# Designing a minibinder against a Helicobacter DeoR sensor domain protein

The target is a DeoR C-terminal sensor domain-containing protein from Helicobacter.

Target sequence: MIILNHSLLETLEIKLINTKEELENTLPSDFLVIGSLELAKFAKLQGIDYAFLGDGVTKALMASSLGAKYLLCKKLVFAKQMQKIAENYLLDMKIISIIHDEKEIEEIATDGIDGVIFWNN

Starting binder sequence: NPPPTPDDRRARELIAEIRDLAENEGMNERDARDLLEMLAEGGQSVRGLEILVEVARDLVEVARAAAAQ

Folding the sequences together gives this model.
């Protein structure tokens, strides 16, 4: 199971990217979050790794084709839906549930979700 | 307006099943709310809804197992 942004493991410098200018001003060590397919395409063209923040199956699949390393899911139900799809298509993109409490980890692990991220956004 | 297609009918059946599972089968309140919100947003294909039914059934099973403890 992947566990992201936990103080005992490794903290991330999470940057929510809304413009091309913001993307161009990031550091290699930044954890980039992109919510638009236009910016996802731009990041791919620049060879920049990113996580896609999405809430619909079509956009998530397009983000996978655009090289997103992670799909960040606000709703566990969406994470479960996408995990089943990702396994059917053998997608390289990992399905990551956004959590706020360590107590959520056991449930998400038993559901077979790829990982979690501690993020308050 | 064109008549409902077989896919439209199937989608309505799947949505009705998901609503029943979310509202009447002991699902966790947060999960039920999130599932119903996803349905209200629309845009799910028949295949997407079939997968959501599986998710909803799993959530009911988890809730039943927790209640049995």
């Amino acid at each position: 199971m992947i566990i992201l942004n936990h103080s005992l493991l490794e903290t991330l410098e999470i940057k929510l990217i809304n413009t091309k200018e913001e993307l161009e001003n990031t550091l290699p060590s930044d954890f980039l979050v992109i919510g638009s397919l236009e910016l996802a395409k731009f990041a791919k063209l620049q060879g920049i790794d990113y996580a896609f923040l999405g809430d619909g199956v079509t956009k998530a699949l397009m983000a996978s084709s655009l090289g997103a390393k992670y799909l960040l899911c606000k709703k566990l139900v969406f994470a479960k839906q996408m995990q089943k799809i990702a396994e059917n298509y053998l997608l390289d993109m990992k399905i990551i549930s956004i959590i706020h409490d360590e107590k959520e980890i056991e449930e998400i692990a038993t559901d077979g979700i790829d990982g979690v991220i501690f993020w308050n956004n | 307006n064109p008549p409902p297609t077989p896919d439209d009918r199937r989608a309505r059946e799947l949505i009705a099943e998901i609503r029943d599972l979310a509202e009447n089968e002991g699902m966790n309140e947060r999960d039920a709310r999130d599932l119903l919100e996803m349905l209200a947003e629309g845009g799910q294909s028949v295949r997407g809804l079939e997968i959501l039914v599986e998710v909803a059934r799993d959530l009911v099973e988890v809730a039943r197992a927790a209640a049995a403890q």

All structures and changes in binding described here are computed predictions, and none has been confirmed by experiment.

## Helix 2 and the middle of helix 3

Problem. Is E37D, in binder helix 2, predicted to enhance binding to the target?

Solution. No, predicted binding is essentially unaltered, so the starting design remains the parent, the best design so far. E37 forms a salt bridge with target K75, which the shorter aspartate scarcely reaches. The bridge appears dispensable.

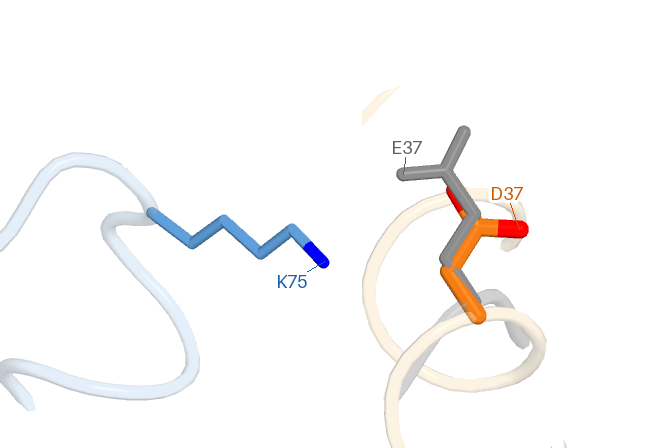
E37D beside target K75, with the old side chain gray, the new one orange and target residues blue. Dashes in these pictures mark polar contacts in a single prediction; the text goes by what most predictions agree on, which may be fewer bonds.

Problem. What consequence does D34L, also in helix 2, have for predicted binding?

Solution. It becomes much weaker. D34 rests against target K75, but the variant has no reliable bound pose from which to read new contacts. A greasy, branched leucine may be a poor neighbor for a lysine that previously had a small acid beside it.

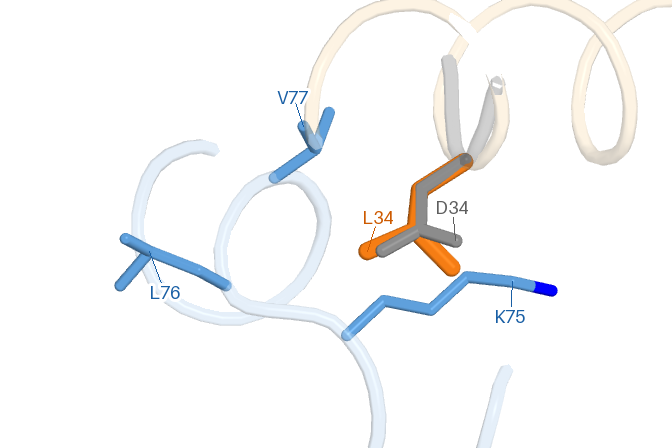
D34L overlaid on the parent's pose, with target K75, L76 and V77.

Problem. Consider V55M, in helix 3. Is it expected to raise, lower or preserve binding?

Solution. It lowers predicted binding sharply. V55 packs against target K80 and K84, whose long carbon stems can cradle a small hydrophobic group. With methionine the binder cannot be placed confidently, perhaps because the longer side chain does not fit.

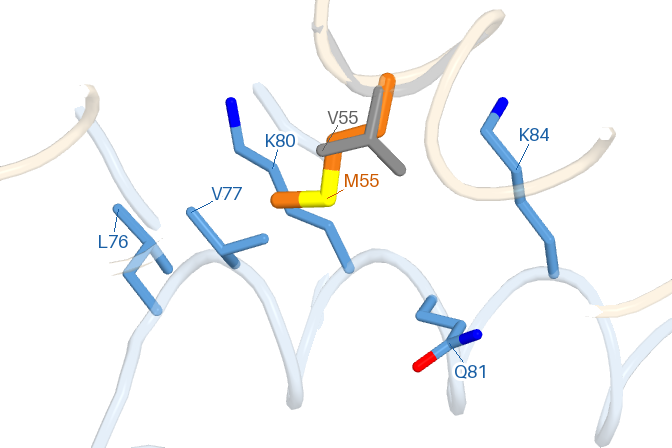
V55M overlaid on the parent's pose, with target L76, V77, K80, Q81 and K84.

Problem. Is E37Q a neutral change as far as predicted binding goes?

Solution. Yes, roughly neutral, and the parent stays. Glutamine keeps glutamate's length without its charge and only grazes target K75. Binder E41 loses its own salt bridge to K75 as well, so neither pairing seems essential in this parent.

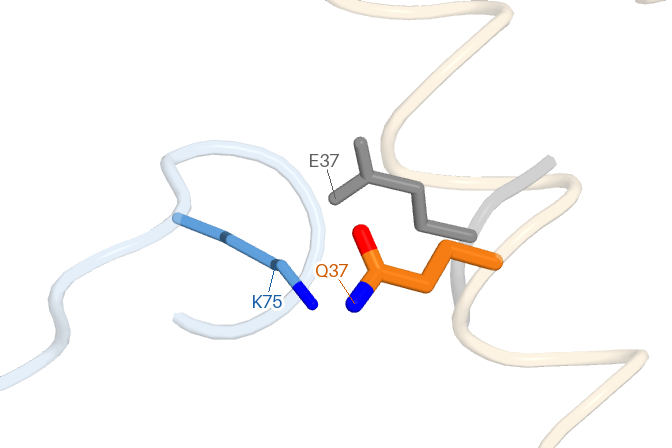
E37Q beside target K75.

Problem. Would the V55L variant be expected to bind less well than the parent?

Solution. Yes, far less well. Valine's packing against target K80 and K84 gives way to an uncertain pose. Leucine is also hydrophobic and only one carbon larger, which suggests that size and shape matter closely here.

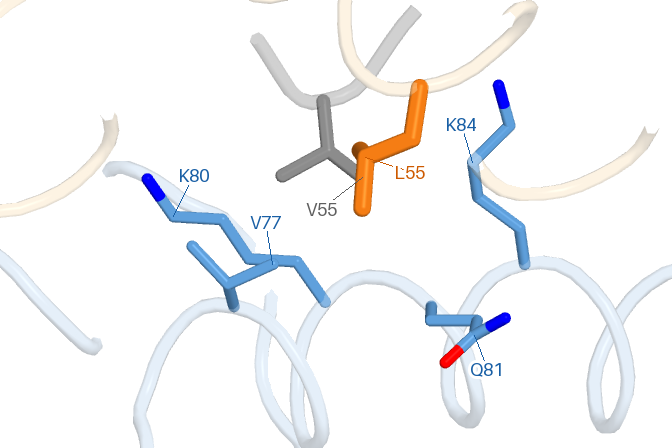
V55L with target V77, K80, Q81 and K84.

## The length of helix 3 and its neighbor, helix 2

Problem. Does G48A, early in helix 3, enhance predicted binding?

Solution. Yes, it does, and this variant becomes the parent. Both glycine and alanine make a backbone hydrogen bond to target Q81, while binder E41 loses its salt bridge to target K75. The contacts do not explain the gain. Alanine favors helices more than glycine does, so it may steady this stretch of the binder.

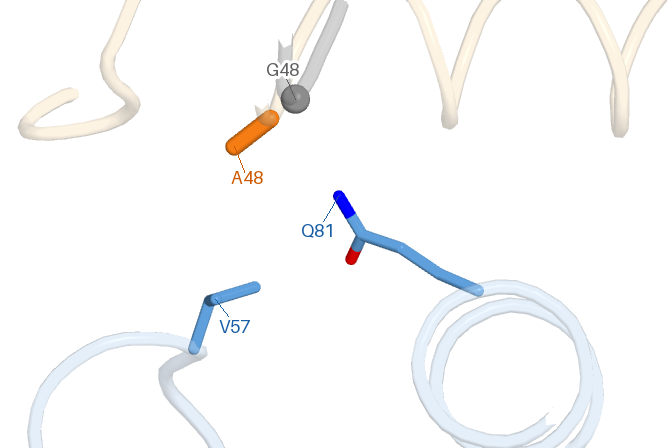
G48A with target V57 and Q81.

Problem. How does E54W, in helix 3, affect predicted binding?

Solution. Binding is predicted to weaken. Tryptophan lies against target K84, as glutamate does in the parent, but binder D31 loses its packing on target V77, and binder E37 its packing on target K75. The bulky ring may shift the binder, and it also removes a negative charge beside a lysine.

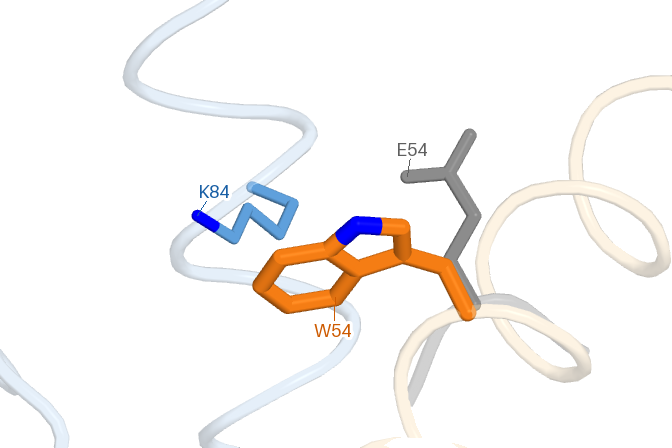
E54W beside target K84.

Problem. Consider D34N, in helix 2. Does it raise, lower or preserve predicted binding?

Solution. It lowers it. Aspartate and asparagine are similar in size, and both pack against target K75 and V77, so the contacts show no cause. Since D34N and D34L both remove the negative charge and both fare poorly, attraction to the nearby lysine probably matters.

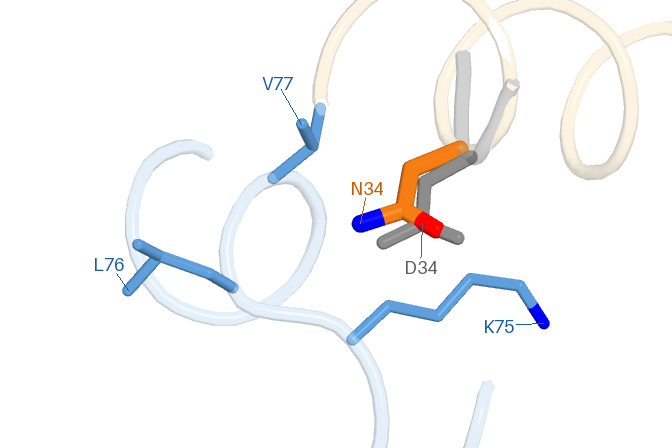
D34N with target K75, L76 and V77.

Problem. Is L59M, farther along helix 3, predicted to be neutral?

Solution. Yes, about neutral, and it is not kept. Leucine rests on target K80, whereas methionine lies against target L76 and V77. Target V77 also gains binder V55 as a packing partner and loses binder D31. These exchanges seem to cancel out.

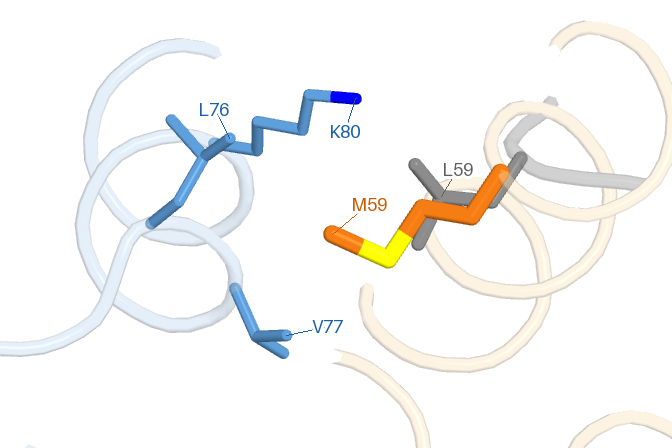
L59M with target L76, V77 and K80.

Problem. With G48A now in the parent, would V55L be expected to bind less well?

Solution. Yes, much less well. V55 here nestles among target K80, Q81 and K84, and leucine again leaves no trustworthy pose. Whatever A48 contributes, it does not appear to make room at position 55.

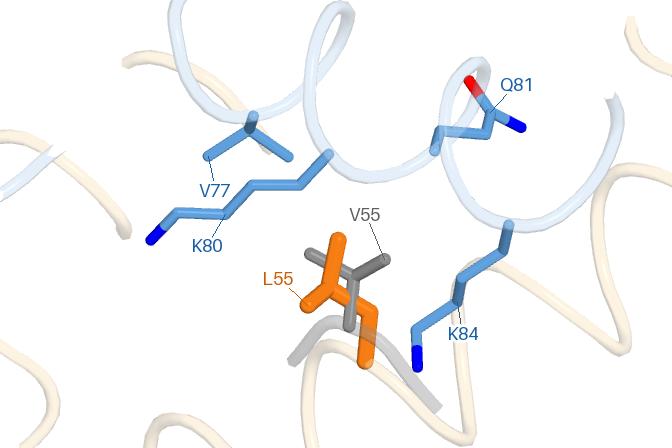
V55L in the G48A background, with target V77, K80, Q81 and K84.

## Around the target's lysines

Problem. Is the D58E variant, altered in helix 3, predicted to bind more strongly?

Solution. Yes, and G48A/D58E becomes the parent. D58 forms a salt bridge with target K84 alone, while E58 bridges both K80 and K84. The extra methylene group probably gives the same negative charge enough reach to serve two lysines.

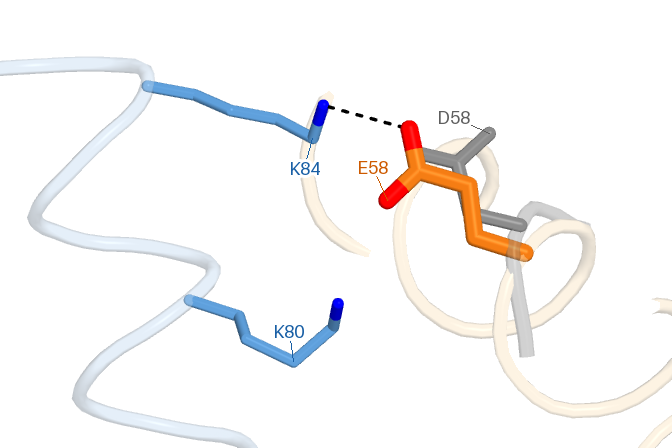
D58E with target K80 and K84.

Problem. What does E41L, in helix 2, do to predicted binding?

Solution. It weakens it. In the current parent, E41 again forms a salt bridge with target K75, though it also lies near the like charge of target D55. Leucine removes both interactions and makes no lasting contact of its own. Because earlier variants lose this bridge without harm, an exposed hydrophobic side chain may be part of the cost.

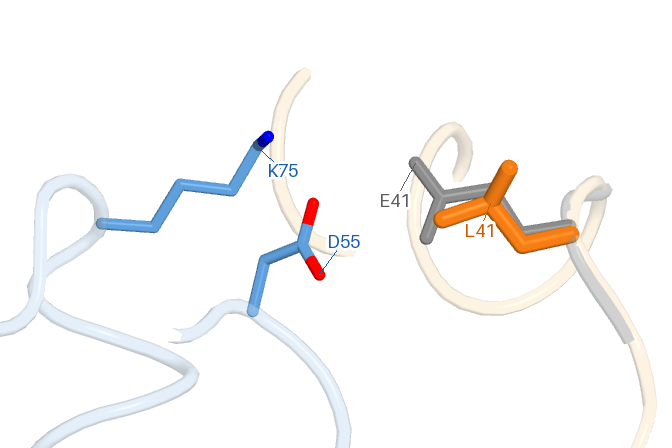
E41L with target D55 and K75.

Problem. Consider V55Q. Should it raise, lower or preserve binding?

Solution. It lowers predicted binding greatly. Valine's contacts with target K80, Q81 and K84 again give way to an unreliable pose. Glutamine is polar while methionine and leucine are hydrophobic, but all three are larger than valine, making crowding the simplest shared explanation.

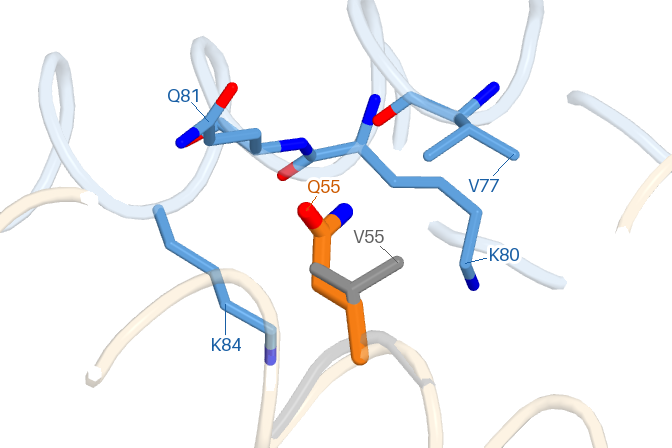
V55Q overlaid on the parent's pose, with target V77, K80, Q81 and K84.

Problem. Is L59R neutral for predicted binding?

Solution. No, it is beneficial, and G48A/D58E/L59R becomes the parent. Arginine keeps leucine's packing against target K80 and adds salt bridges to target E107 and D111. Binder V55 gains packing on target V77 and binder E58 on target K80, while binder M38 loses touch with V77. Since uncharged methionine brings no gain here, the likely advantage is a long side chain that carries a positive charge to the two acids.

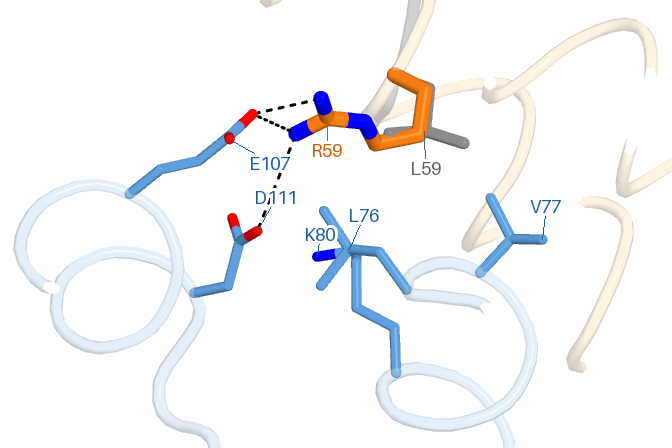
L59R with target L76, V77, K80, E107 and D111.

## The rim of the interface and beyond

Problem. Would N28K, in a binder loop, be expected to bind less well than the parent?

Solution. No, about as well, and the parent is retained. N28 has no consistent target partner, whereas lysine forms a salt bridge with target E107. A bridge from a loop may be too mobile or exposed to add much, and binder R59 already pairs with that glutamate.

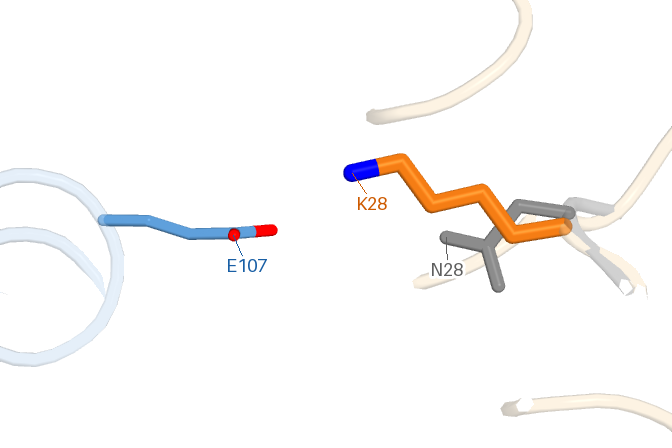
N28K beside target E107.

Problem. Does R47E, in helix 3, enhance predicted binding?

Solution. No, it is about unchanged, so R47 stays. Arginine makes no regular contact with the target, and glutamate gains a hydrogen bond to target Y89. At the rim, such a bond may do little more than replace one with water.

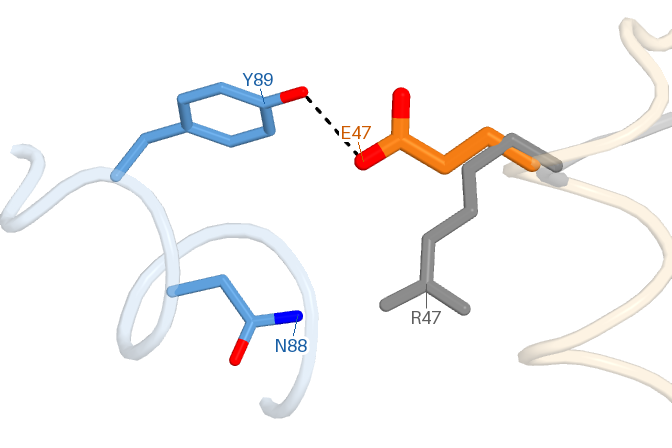
R47E with target N88 and Y89.

Problem. What is the predicted consequence of V53A, in helix 3?

Solution. Binding is expected to become weaker. Neither valine nor alanine steadily touches the target, yet binder E58 loses its packing against target K80. The effect is presumably indirect: valine may support the binder's own fold and help hold helix 3 in place.

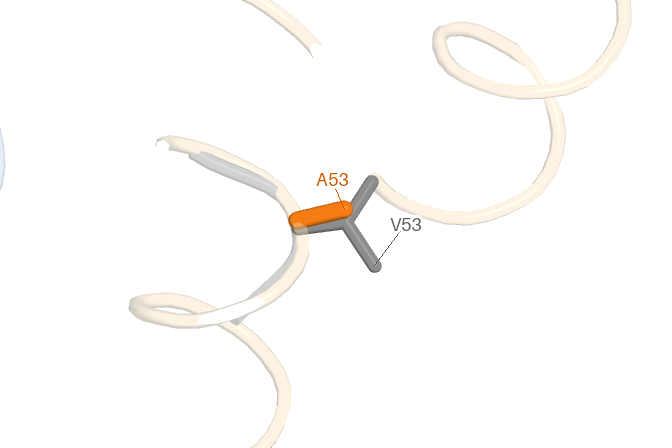
V53A, with no target residue close enough to be drawn.

Problem. Consider E61A, later in helix 3. Does it raise, lower or preserve predicted binding?

Solution. It preserves it, and the parent is unchanged. Neither side chain has a stable target contact. Alanine suits a helix, and this glutamate's charge seems to contribute little to the interface.

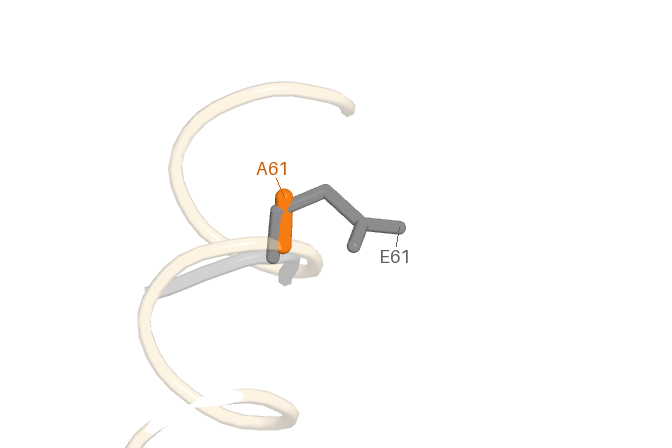
E61A, with no target residue near enough to be shown.

Problem. Is P3N, in the binder's N-terminal loop, expected to be a neutral change?

Solution. No, it is strongly detrimental to predicted binding. Neither residue keeps a contact with the target, and the only contact lost is the packing of binder E58 on target K80. That hardly explains so large a drop. Proline's rigidity may matter to the binder's conformation, but this is speculation.

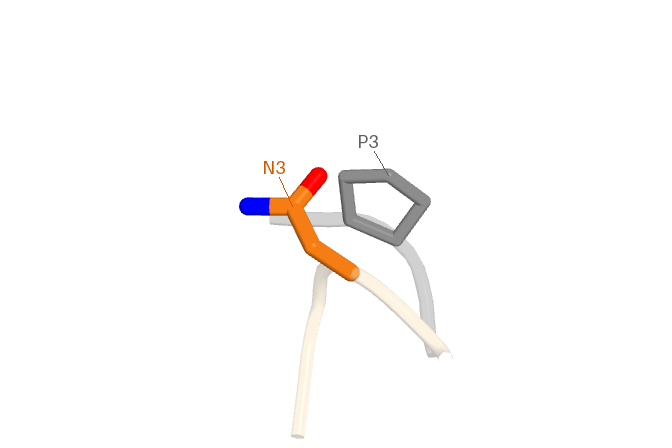
P3N with the parent laid onto the variant's pose and no target residue close enough to be drawn.

## The resulting complex

The best design is G48A/D58E/L59R. It is predicted to bind far better than the starting design, and its interface is modelled with confidence.

Final binder sequence: NPPPTPDDRRARELIAEIRDLAENEGMNERDARDLLEMLAEGGQSVRALEILVEVARERVEVARAAAAQ

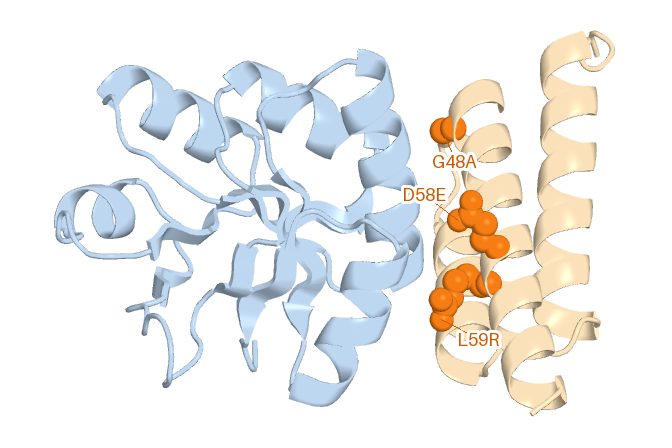
The whole final complex, with the target pale blue, the binder pale orange and the side chains at G48A, D58E and L59R as orange spheres.

## What this target wants from a binder

The predictions favor compact packing against the target helix bearing V77, K80, Q81, K84 and I85, flanked by complementary charges. Binder I51, L52 and V55 supply hydrophobic contacts from helix 3, and binder L35 and M38 add more from helix 2, although only position 55 is varied among these. It favors valine, with methionine, leucine and glutamine all costly. Binder Q44 and the backbone at position 48 hydrogen-bond to target Q81, and alanine is preferred to glycine at 48.

Around this patch, the predictions favor glutamate at binder position 58 to span target K80 and K84, arginine at 59 to reach target E107 and D111, and aspartate at 34 beside target K75. Binder position 37 tolerates aspartate or glutamine, and extra polar contacts from positions 28 and 47 bring no clear gain.

The predictions argue against enlarging binder V55, removing the charge at binder D34, or placing leucine at 41 or tryptophan at 54. They also favor keeping binder V53 and P3, even though neither has a steady contact with the target.